# Side-chain swaps in a minibinder for gamma-glutamylcyclotransferase

The target was gamma-glutamylcyclotransferase from a Gammaproteobacteria bacterium.

Target sequence: MSKLLYFAYGSNMSMPRLTSRVPSARAITSAKLVGHNFTFHKISITGSGKCHIACTNNPDDIVWGIVFEILAIEKILLDEKEDLGRGYNVKQVSVSGKNGEIISAFTYYGLVLESSLKPFIWYKEHVLRGAEEHDLPPDYIKVIQAFKSIPDPDKKIHEHELSIYRQQIKRLA

Starting binder sequence: MDAYERFLASNPDEEQAKEILELIEIYYENGWSEEEIIRFLRKIFGSSIDEEIFREAYDIFEEMQQ

This is the structural model for those sequences.
């Protein structure tokens, strides 16, 4: 079966989370996307912030993420979770892998943005755990950590979302 | 005819039948239940394939594991 390369920079960097949605997913390399800036400004149904990348064309602006390989037939599963055409749209990007190789991959970017949004604590935790799982640069992880996060008023959702990391230390907001 | 050949003979699209069996193997090895596998196959293929085809494919996959 044919395969696609997917650049993930948000909560899908977490392998437990990604494979629950796209079972074939395999990590290929950490990678950087130049000329883009990371934010939590994409609006969600709950009004919380989700990950977004904005094209800045500034070579000093770098988004780190992971290139995953998935089966092409499974892309529709990701599109559904990203609410393609409403929540996110898709574009092709060129990213630089661990060994400097240039990789063409698809990625998602947010359609409806609000700069005042903050992510829920559990959502930011998925991003941080994925970044740590794949050994993204410590200074980049500190940038993600510095974004303010808020508690989800639905505590059962919070517990459910983080249950995939049982026995792991929780992070502070 | 063995179970695999019977499945291919009953399926009008042999390439699609092989894809279904390969996906079942991947999902099974990821620890998914039969019902979870069927649900995902229905999302991938939509209404173009009768759900009974997915269940038959799963049964054939299980026979091949023995």
């Amino acid at each position: 079966m044919s395969k696609l390369l997917y650049f993930a920079y948000g909560s899908n960097m977490s392998m437990p989370r990604l494979t629950s949605r796209v079972p074939s997913a395999r990590a290929i390399t950490s990678a950087k996307l130049v000329g883009h800036n990371f934010t939590f400004h994409k609006i969600s149904i709950t009004g919380s912030g989700k990950c977004h990348i904005a094209c800045t064309n500034n070579p000093d602006d770098i988004v780190w993420g992971i290139v995953f390989e998935i089966l092409a037939i499974e892309k529709i599963l990701l599109d559904e979770k990203e609410d393609l055409g409403r929540g996110y749209n898709v574009k092709q990007v060129s990213v630089s892998g661990k060994n400097g190789e240039i990789i063409s991959a698809f990625t998602y970017y947010g359609l409806v943005l609000e700069s005042s949004l903050k992510p829920f604590i559990w959502y930011k935790e998925h991003v941080l755990r994925g970044a740590e799982e794949h050994d993204l640069p410590p200074d980049y992880i500190k940038v993600i950590q510095a974004f303010k996060s808020i508690p989800d008023p639905d505590k059962k959702i919070h517990e459910h979302e983080l249950s995939i990391y049982r026995q792991q230390i929780k992070r502070l907001a | 005819m063995d179970a695999y050949e019977r499945f291919l003979a009953s399926n009008p699209d042999e390439e699609q039948a092989k894809e279904i069996l390969e996906l079942i193997e991947i999902y099974y090895e990821n620890g998914w239940s039969e019902e979870e596998i069927i649900r995902f196959l229905r999302k991938i293929f939509g209404s173009s394939i009768d759900e009974e085809i997915f269940r038959e494919a799963y049964d054939i996959f299980e026979e091949m594991q023995q």

All structures and changes in binding described here came from prediction, not experiment.

## 1. N30D/F40Y

The binder swaps N30D/F40Y ranked worse than the starting design, which remained the reference, the best design so far. Binder N30 had hydrogen-bonded to the backbone of target P23, and binder F40 had rested against target P23 and L77. The candidate could not be placed reliably. Aspartate lacks asparagine's hydrogen-bond donor, and tyrosine brings a hydroxyl to a nonpolar contact, so either might have been responsible.

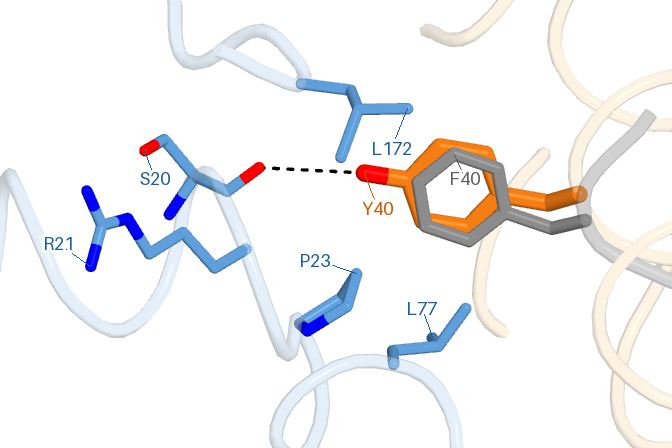
F40Y near target S20, R21, P23 and L77, with the old side chain gray, the new one orange and target residues blue. Only one of the repeated predictions is pictured each time, with dashes for its possible hydrogen bonds; the text goes by what most predictions agree on, which may be fewer bonds.

## 2. Y27M

With Y27M, predicted affinity decreased sharply. Y27, in the binder's second helix, had lain against target P23 and E74 and hydrogen-bonded to the latter. The methionine candidate had no dependable binding position. This single swap suggested that the tyrosine's ring, its hydroxyl or both helped anchor the binder.

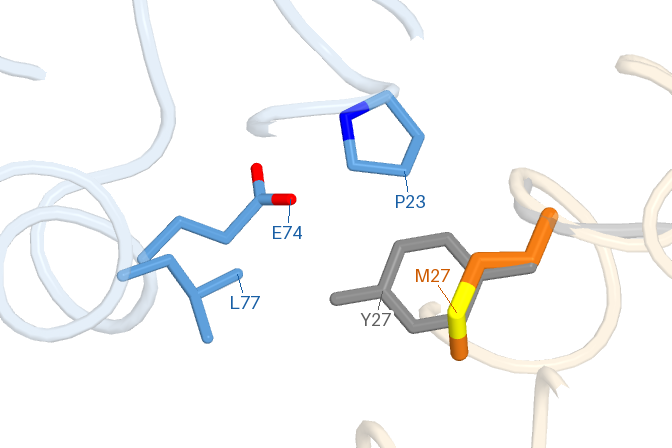
Y27M overlaid on the reference pose, beside target P23, E74 and L77.

## 3. E19Q/F40K

E19Q/F40K scored above the reference and replaced it. Binder Q19 touched target M1, as the glutamate had. K40, in the binder's third helix, only grazed target L77, giving up most of the phenylalanine's packing. Elsewhere, binder I26 and N30 settled against target P23, N30 hydrogen-bonded to the backbone of target T19, and binder F45 left target I73.

The gain might have reflected this resettling or the binder's reduced negative charge, but neither swap could be credited individually.

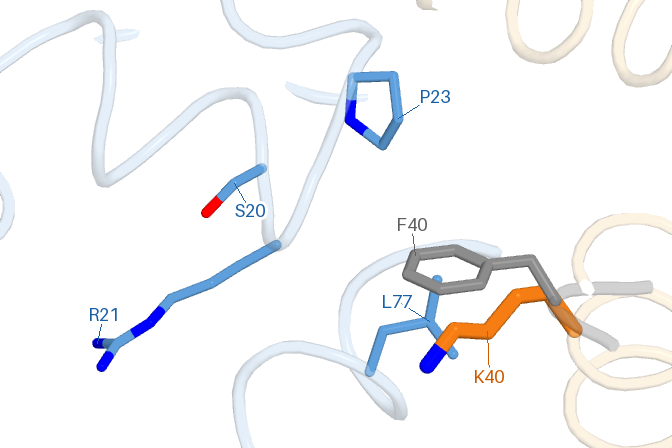
F40K with target S20, R21, P23 and L77.

## 4. N30G/K40R

Predicted affinity decreased with N30G/K40R, and the reference was kept. Binder G30 made a backbone hydrogen bond to target R171, in place of the asparagine's contacts with target T19 and P23. Binder R40 pressed more fully on target L77 than lysine had, but binder I26 lost target P23. The reduced packing around that proline, or glycine's tendency to loosen a helix, may have outweighed the new contacts.

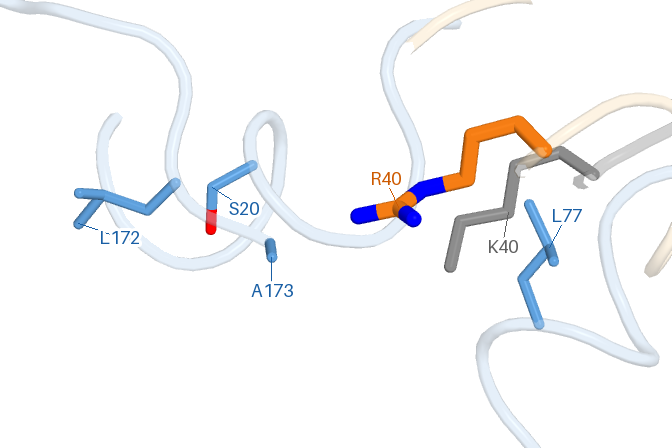
K40R among target S20, L77, L172 and A173.

## 5. L23K/K43Y

L23K/K43Y ranked far worse than the reference. Binder L23 had nestled against target M1 and I73, while binder K43 had lain along target L77 and E80, forming a salt bridge with the glutamate. No credible complex emerged. One swap put a charge into a hydrophobic contact and the other removed a charge from an ion pair, both plausible costs.

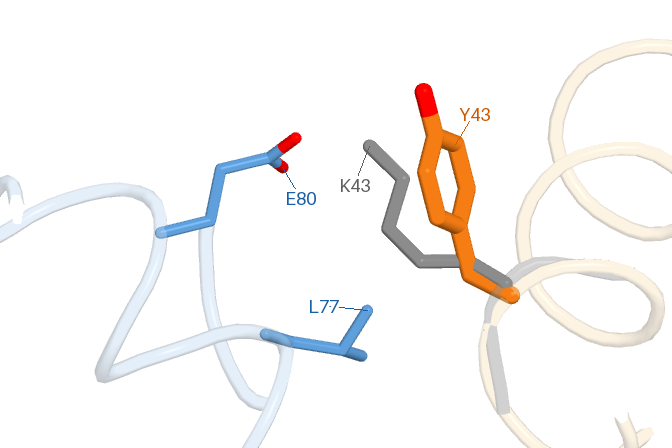
K43Y superimposed on the reference pose, next to target L77 and E80.

## 6. L23E/N30S

The L23E/N30S candidate scored far below the reference. Its placement was too uncertain to show what became of binder L23's contacts with target M1 and I73, or binder N30's with target T19 and P23. A carboxylate is costly to bury among nonpolar groups, and this one might also have been repelled by target E74. Serine's shorter reach could have contributed too.

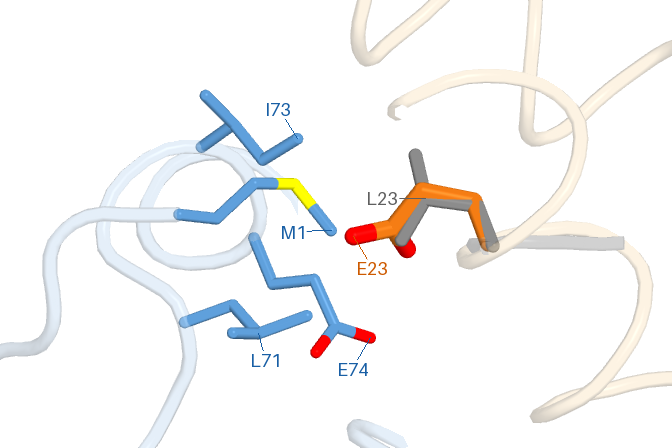
L23E set onto the reference pose, with target M1, L71, I73 and E74.

## 7. E22L/K43H

A large decrease in predicted affinity followed E22L/K43H. Binder E22 had touched target M1, and binder K43 had paired with target E80, but the candidate's arrangement on the target was unresolved. Histidine is shorter than lysine and mostly uncharged at neutral pH, so it was probably a poor salt-bridge partner. The leucine's share of the loss was unknown.

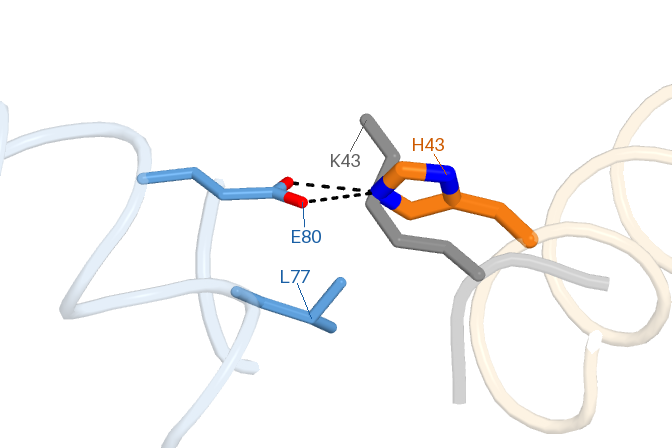
K43H alongside target L77 and E80.

## 8. W32Y

W32Y ranked worse, leaving the reference unchanged. In the loop between the binder's second and third helices, W32 had leaned on target P23. Tyrosine kept that contact and added a hydrogen bond to the backbone of target T19, while binder F45 regained target I73. However, binder I26 and N30 both lost target P23, and N30 lost its own bond to target T19. The tyrosine seemed to have taken over a neighbour's partner at the expense of packing.

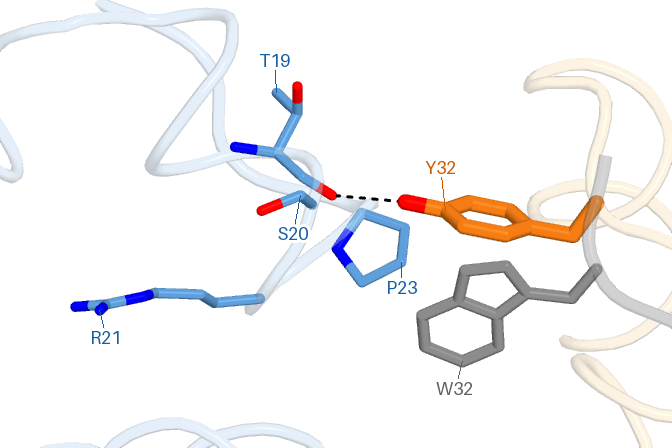
W32Y with target T19, S20, R21 and P23.

## 9. E22L/L23G

E22L/L23G scored far below the reference. Both original binder residues had contacted target M1, with L23 also reaching target I73, and the candidate yielded no trustworthy pose. Glycine offered no side chain to cover this hydrophobic patch and could have weakened the second helix. Still, its effect could not be separated from that of E22L.

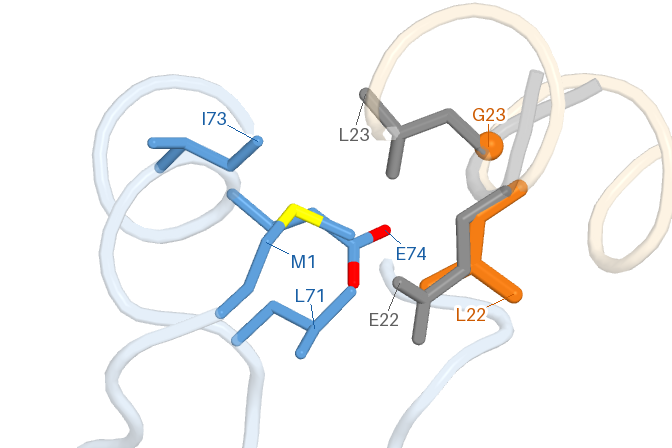
E22L/L23G laid over the reference pose, near target M1, L71, I73 and E74.

## 10. W32F

Predicted affinity increased with W32F, and this candidate became the reference. Where the tryptophan had contacted only target P23, binder F32 also met target S20. Binder K40 now reached target P23 and hydrogen-bonded to the backbone of target S20, and binder F45 returned to target I73. Binder N30 gave up its bond to target T19.

A ring smaller than tryptophan's, and without tyrosine's hydroxyl, apparently let the neighbouring side chains fit better. Lysine suited this arrangement, with a hydrocarbon stem for packing and an amine for hydrogen bonding.

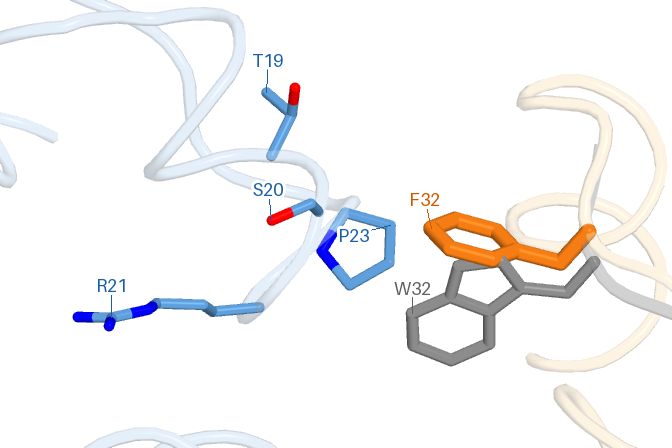
W32F beside target T19, S20, R21 and P23.

## 11. E22V/N30G

The pair E22V/N30G ranked far worse than the reference. Binder E22 had lain against target M1 and binder N30 against target P23, but the new contacts could not be established. Both positions belonged to the second helix, and valine and glycine are both poor helix formers. The damage might therefore have involved the binder's own structure as well as the interface.

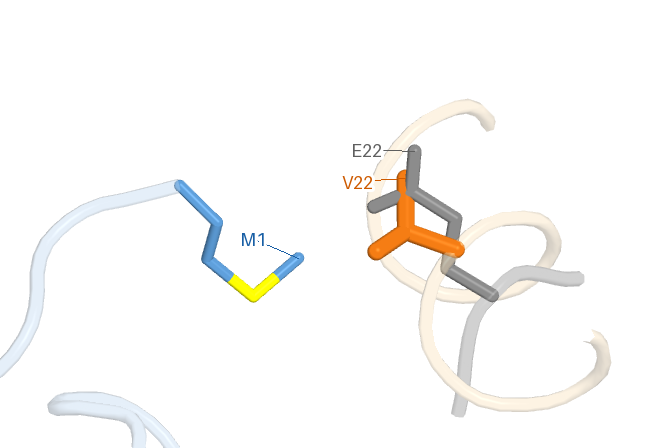
E22V next to target M1.

## 12. K40T/I44Y

For K40T/I44Y, predicted affinity decreased steeply. Binder K40 had linked the backbone of target S20 with target P23 and L77, while binder I44 had sat against target I73 and L77. The candidate found no well-defined position. Threonine was probably too short to do the lysine's job, and tyrosine may have been too bulky for the isoleucine's place.

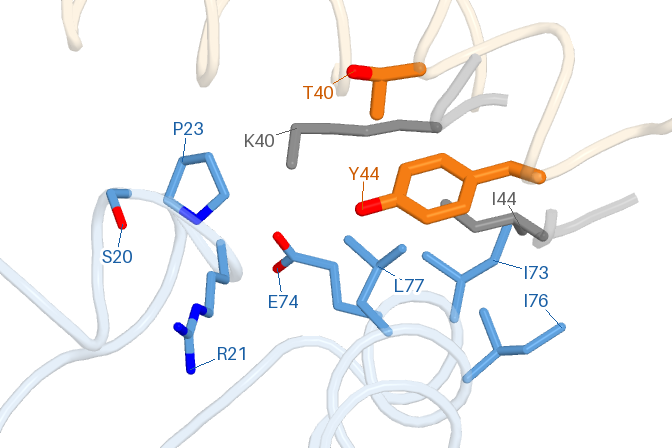
K40T/I44Y with target S20, R21, P23, I73, E74, I76 and L77.

## 13. N30Y/F32H

N30Y/F32H scored below the reference. Binder Y30 extended the asparagine's contact with target P23 to target T19 and S20, and hydrogen-bonded to the latter's backbone. Binder H32, in contrast, only brushed target S20 and P23, where phenylalanine had fitted well. The richer contacts at position 30 may not have compensated for a smaller, more polar ring at 32.

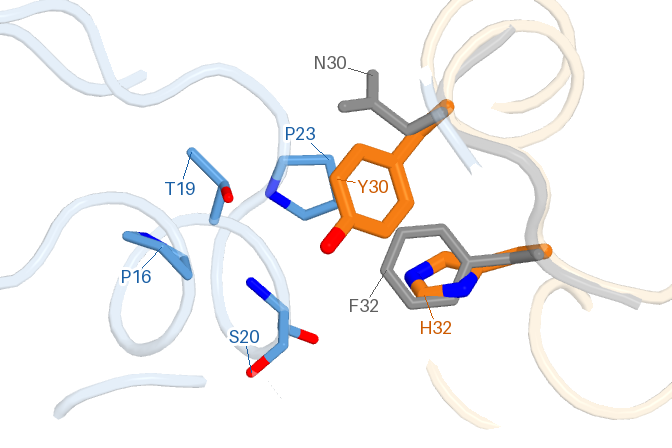
N30Y/F32H near target P16, T19, S20 and P23.

## 14. N30R

N30R left predicted affinity essentially unchanged, so it was not carried forward. Binder N30 had rested on target P23, whereas arginine hydrogen-bonded to that residue's backbone. Proline's backbone carbonyl can accept a hydrogen bond from arginine, and exchanging packing for this bond appeared to be an even trade.

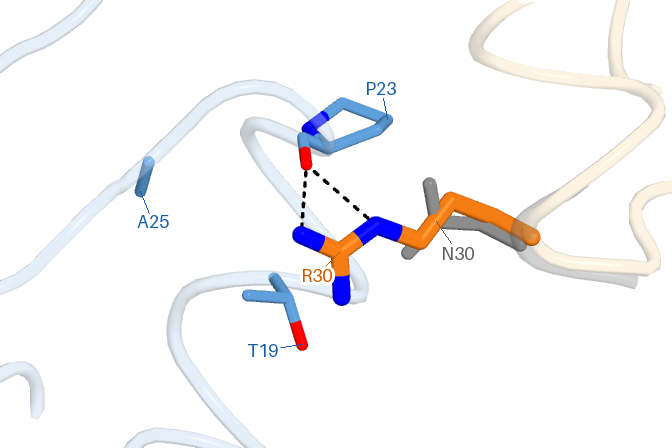
N30R with target T19, P23 and A25.

## 15. L23A/K40N

L23A/K40N ranked far worse than the reference. Both swaps shortened interface side chains, and the modelled complex was unreliable. Alanine could hardly have matched binder L23's coverage of target M1 and I73. Asparagine can donate a hydrogen bond, but probably lacked binder K40's reach across target S20, P23 and L77. Either loss might have sufficed.

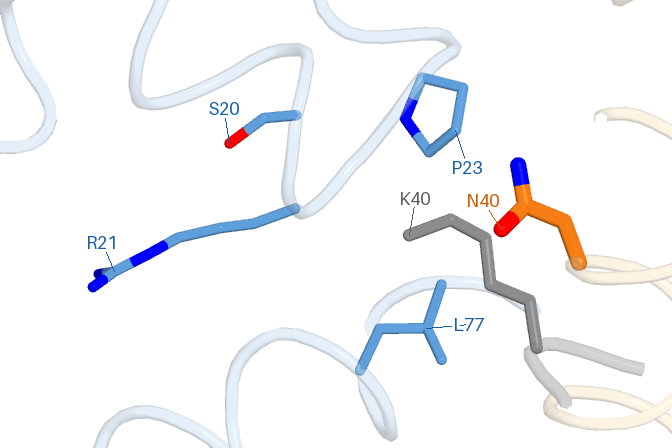
K40N facing target S20, R21, P23 and L77.

## 16. I26Q/K43N

Predicted affinity decreased greatly with I26Q/K43N. Binder I26 had packed against target P23, but glutamine merely skimmed target M1 and L71, and binder N30 lost the proline as well. Binder N43 stayed on target L77 and hydrogen-bonded to target E80, replacing the lysine's salt bridge. The thinner packing and the missing charge pair were both likely explanations.

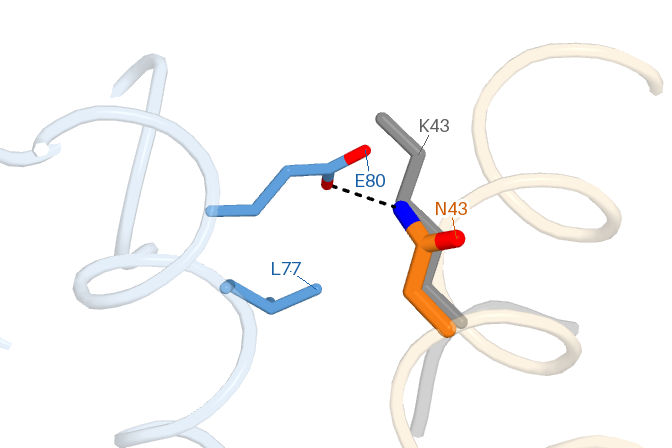
K43N beside target L77 and E80.

## 17. Y27L/I44Y

The candidate carrying Y27L/I44Y scored far below the reference. No convincing binding geometry was obtained. Leucine, like methionine earlier, could not supply binder Y27's hydrogen bond to target E74 or its flat ring against target P23. Tyrosine at binder position 44 may again have crowded target I73 and L77, though that swap was not examined alone.

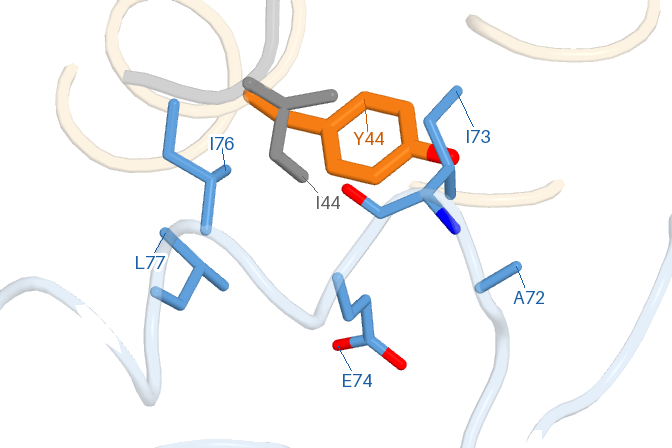
I44Y overlaid on the reference pose, among target A72, I73, E74, I76 and L77.

## 18. I26L/N30R

I26L/N30R ranked better and became the new reference. Binder L26 packed against target S24, whereas the isoleucine had met target P23. Binder R30 again exchanged the asparagine's packing on target P23 for a hydrogen bond to its backbone.

Since N30R alone had made little difference to the same reference, the gain pointed to I26L, by itself or in cooperation with arginine. Leucine's different branching and stronger helix preference might have helped, but the contacts did not settle the reason.

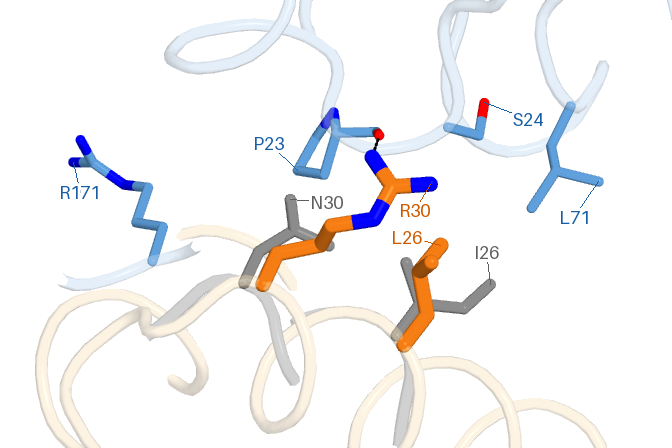
I26L/N30R with target P23, S24, L71 and R171.

## The final design and what the target favors

The best design overall carried E19Q/I26L/N30R/W32F/F40K. It ranked far better than the starting binder, and its interface was predicted with confidence.

Final binder sequence: MDAYERFLASNPDEEQAKQILELIELYYERGFSEEEIIRKLRKIFGSSIDEEIFREAYDIFEEMQQ

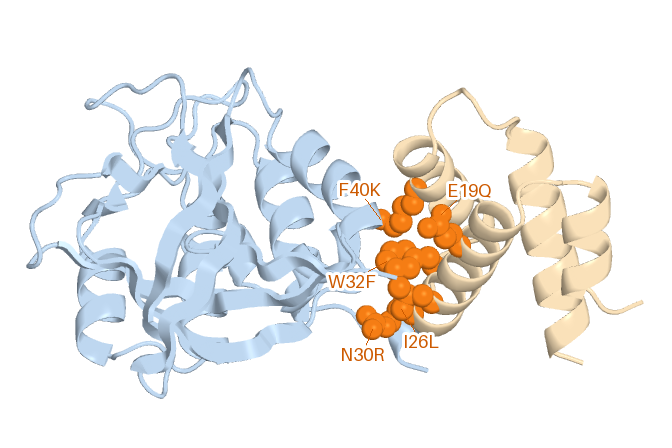
The whole final complex, with the target pale blue, the binder pale orange and the side chains that differ from the start shown as orange spheres.

The predictions favored a hydrophobic centre supported by well-placed polar groups. Binder L23 covered target M1 and I73, binder I44 met target I73 and L77, and binder F45 added to the packing on target I73. Tyrosine was preferred at binder position 27, where it lay on target P23 and hydrogen-bonded to target E74. Binder K43 supplied a long, positive side chain for target L77 and E80.

Around target S20 and P23, the favored combination was phenylalanine at binder position 32, which finally also touched target R171, and lysine at 40. Leucine at binder position 26 suited target S24, alongside an arginine at 30 bonded to the backbone of target P23. Binder Q19 contacted target M1, though its benefit was never isolated.

The clearest swaps to avoid were methionine at binder position 27 and tyrosine at 32, each unfavorable alone. Paired swaps also argued, less directly, against charged or tiny residues at 23, short ones at 40, losing the charge at 43, tyrosine at 44, glutamine at 26, glycine at 30 and hydrophobic replacements for E22. An added hydrogen bond did not guarantee higher predicted affinity, particularly when the surrounding packing suffered.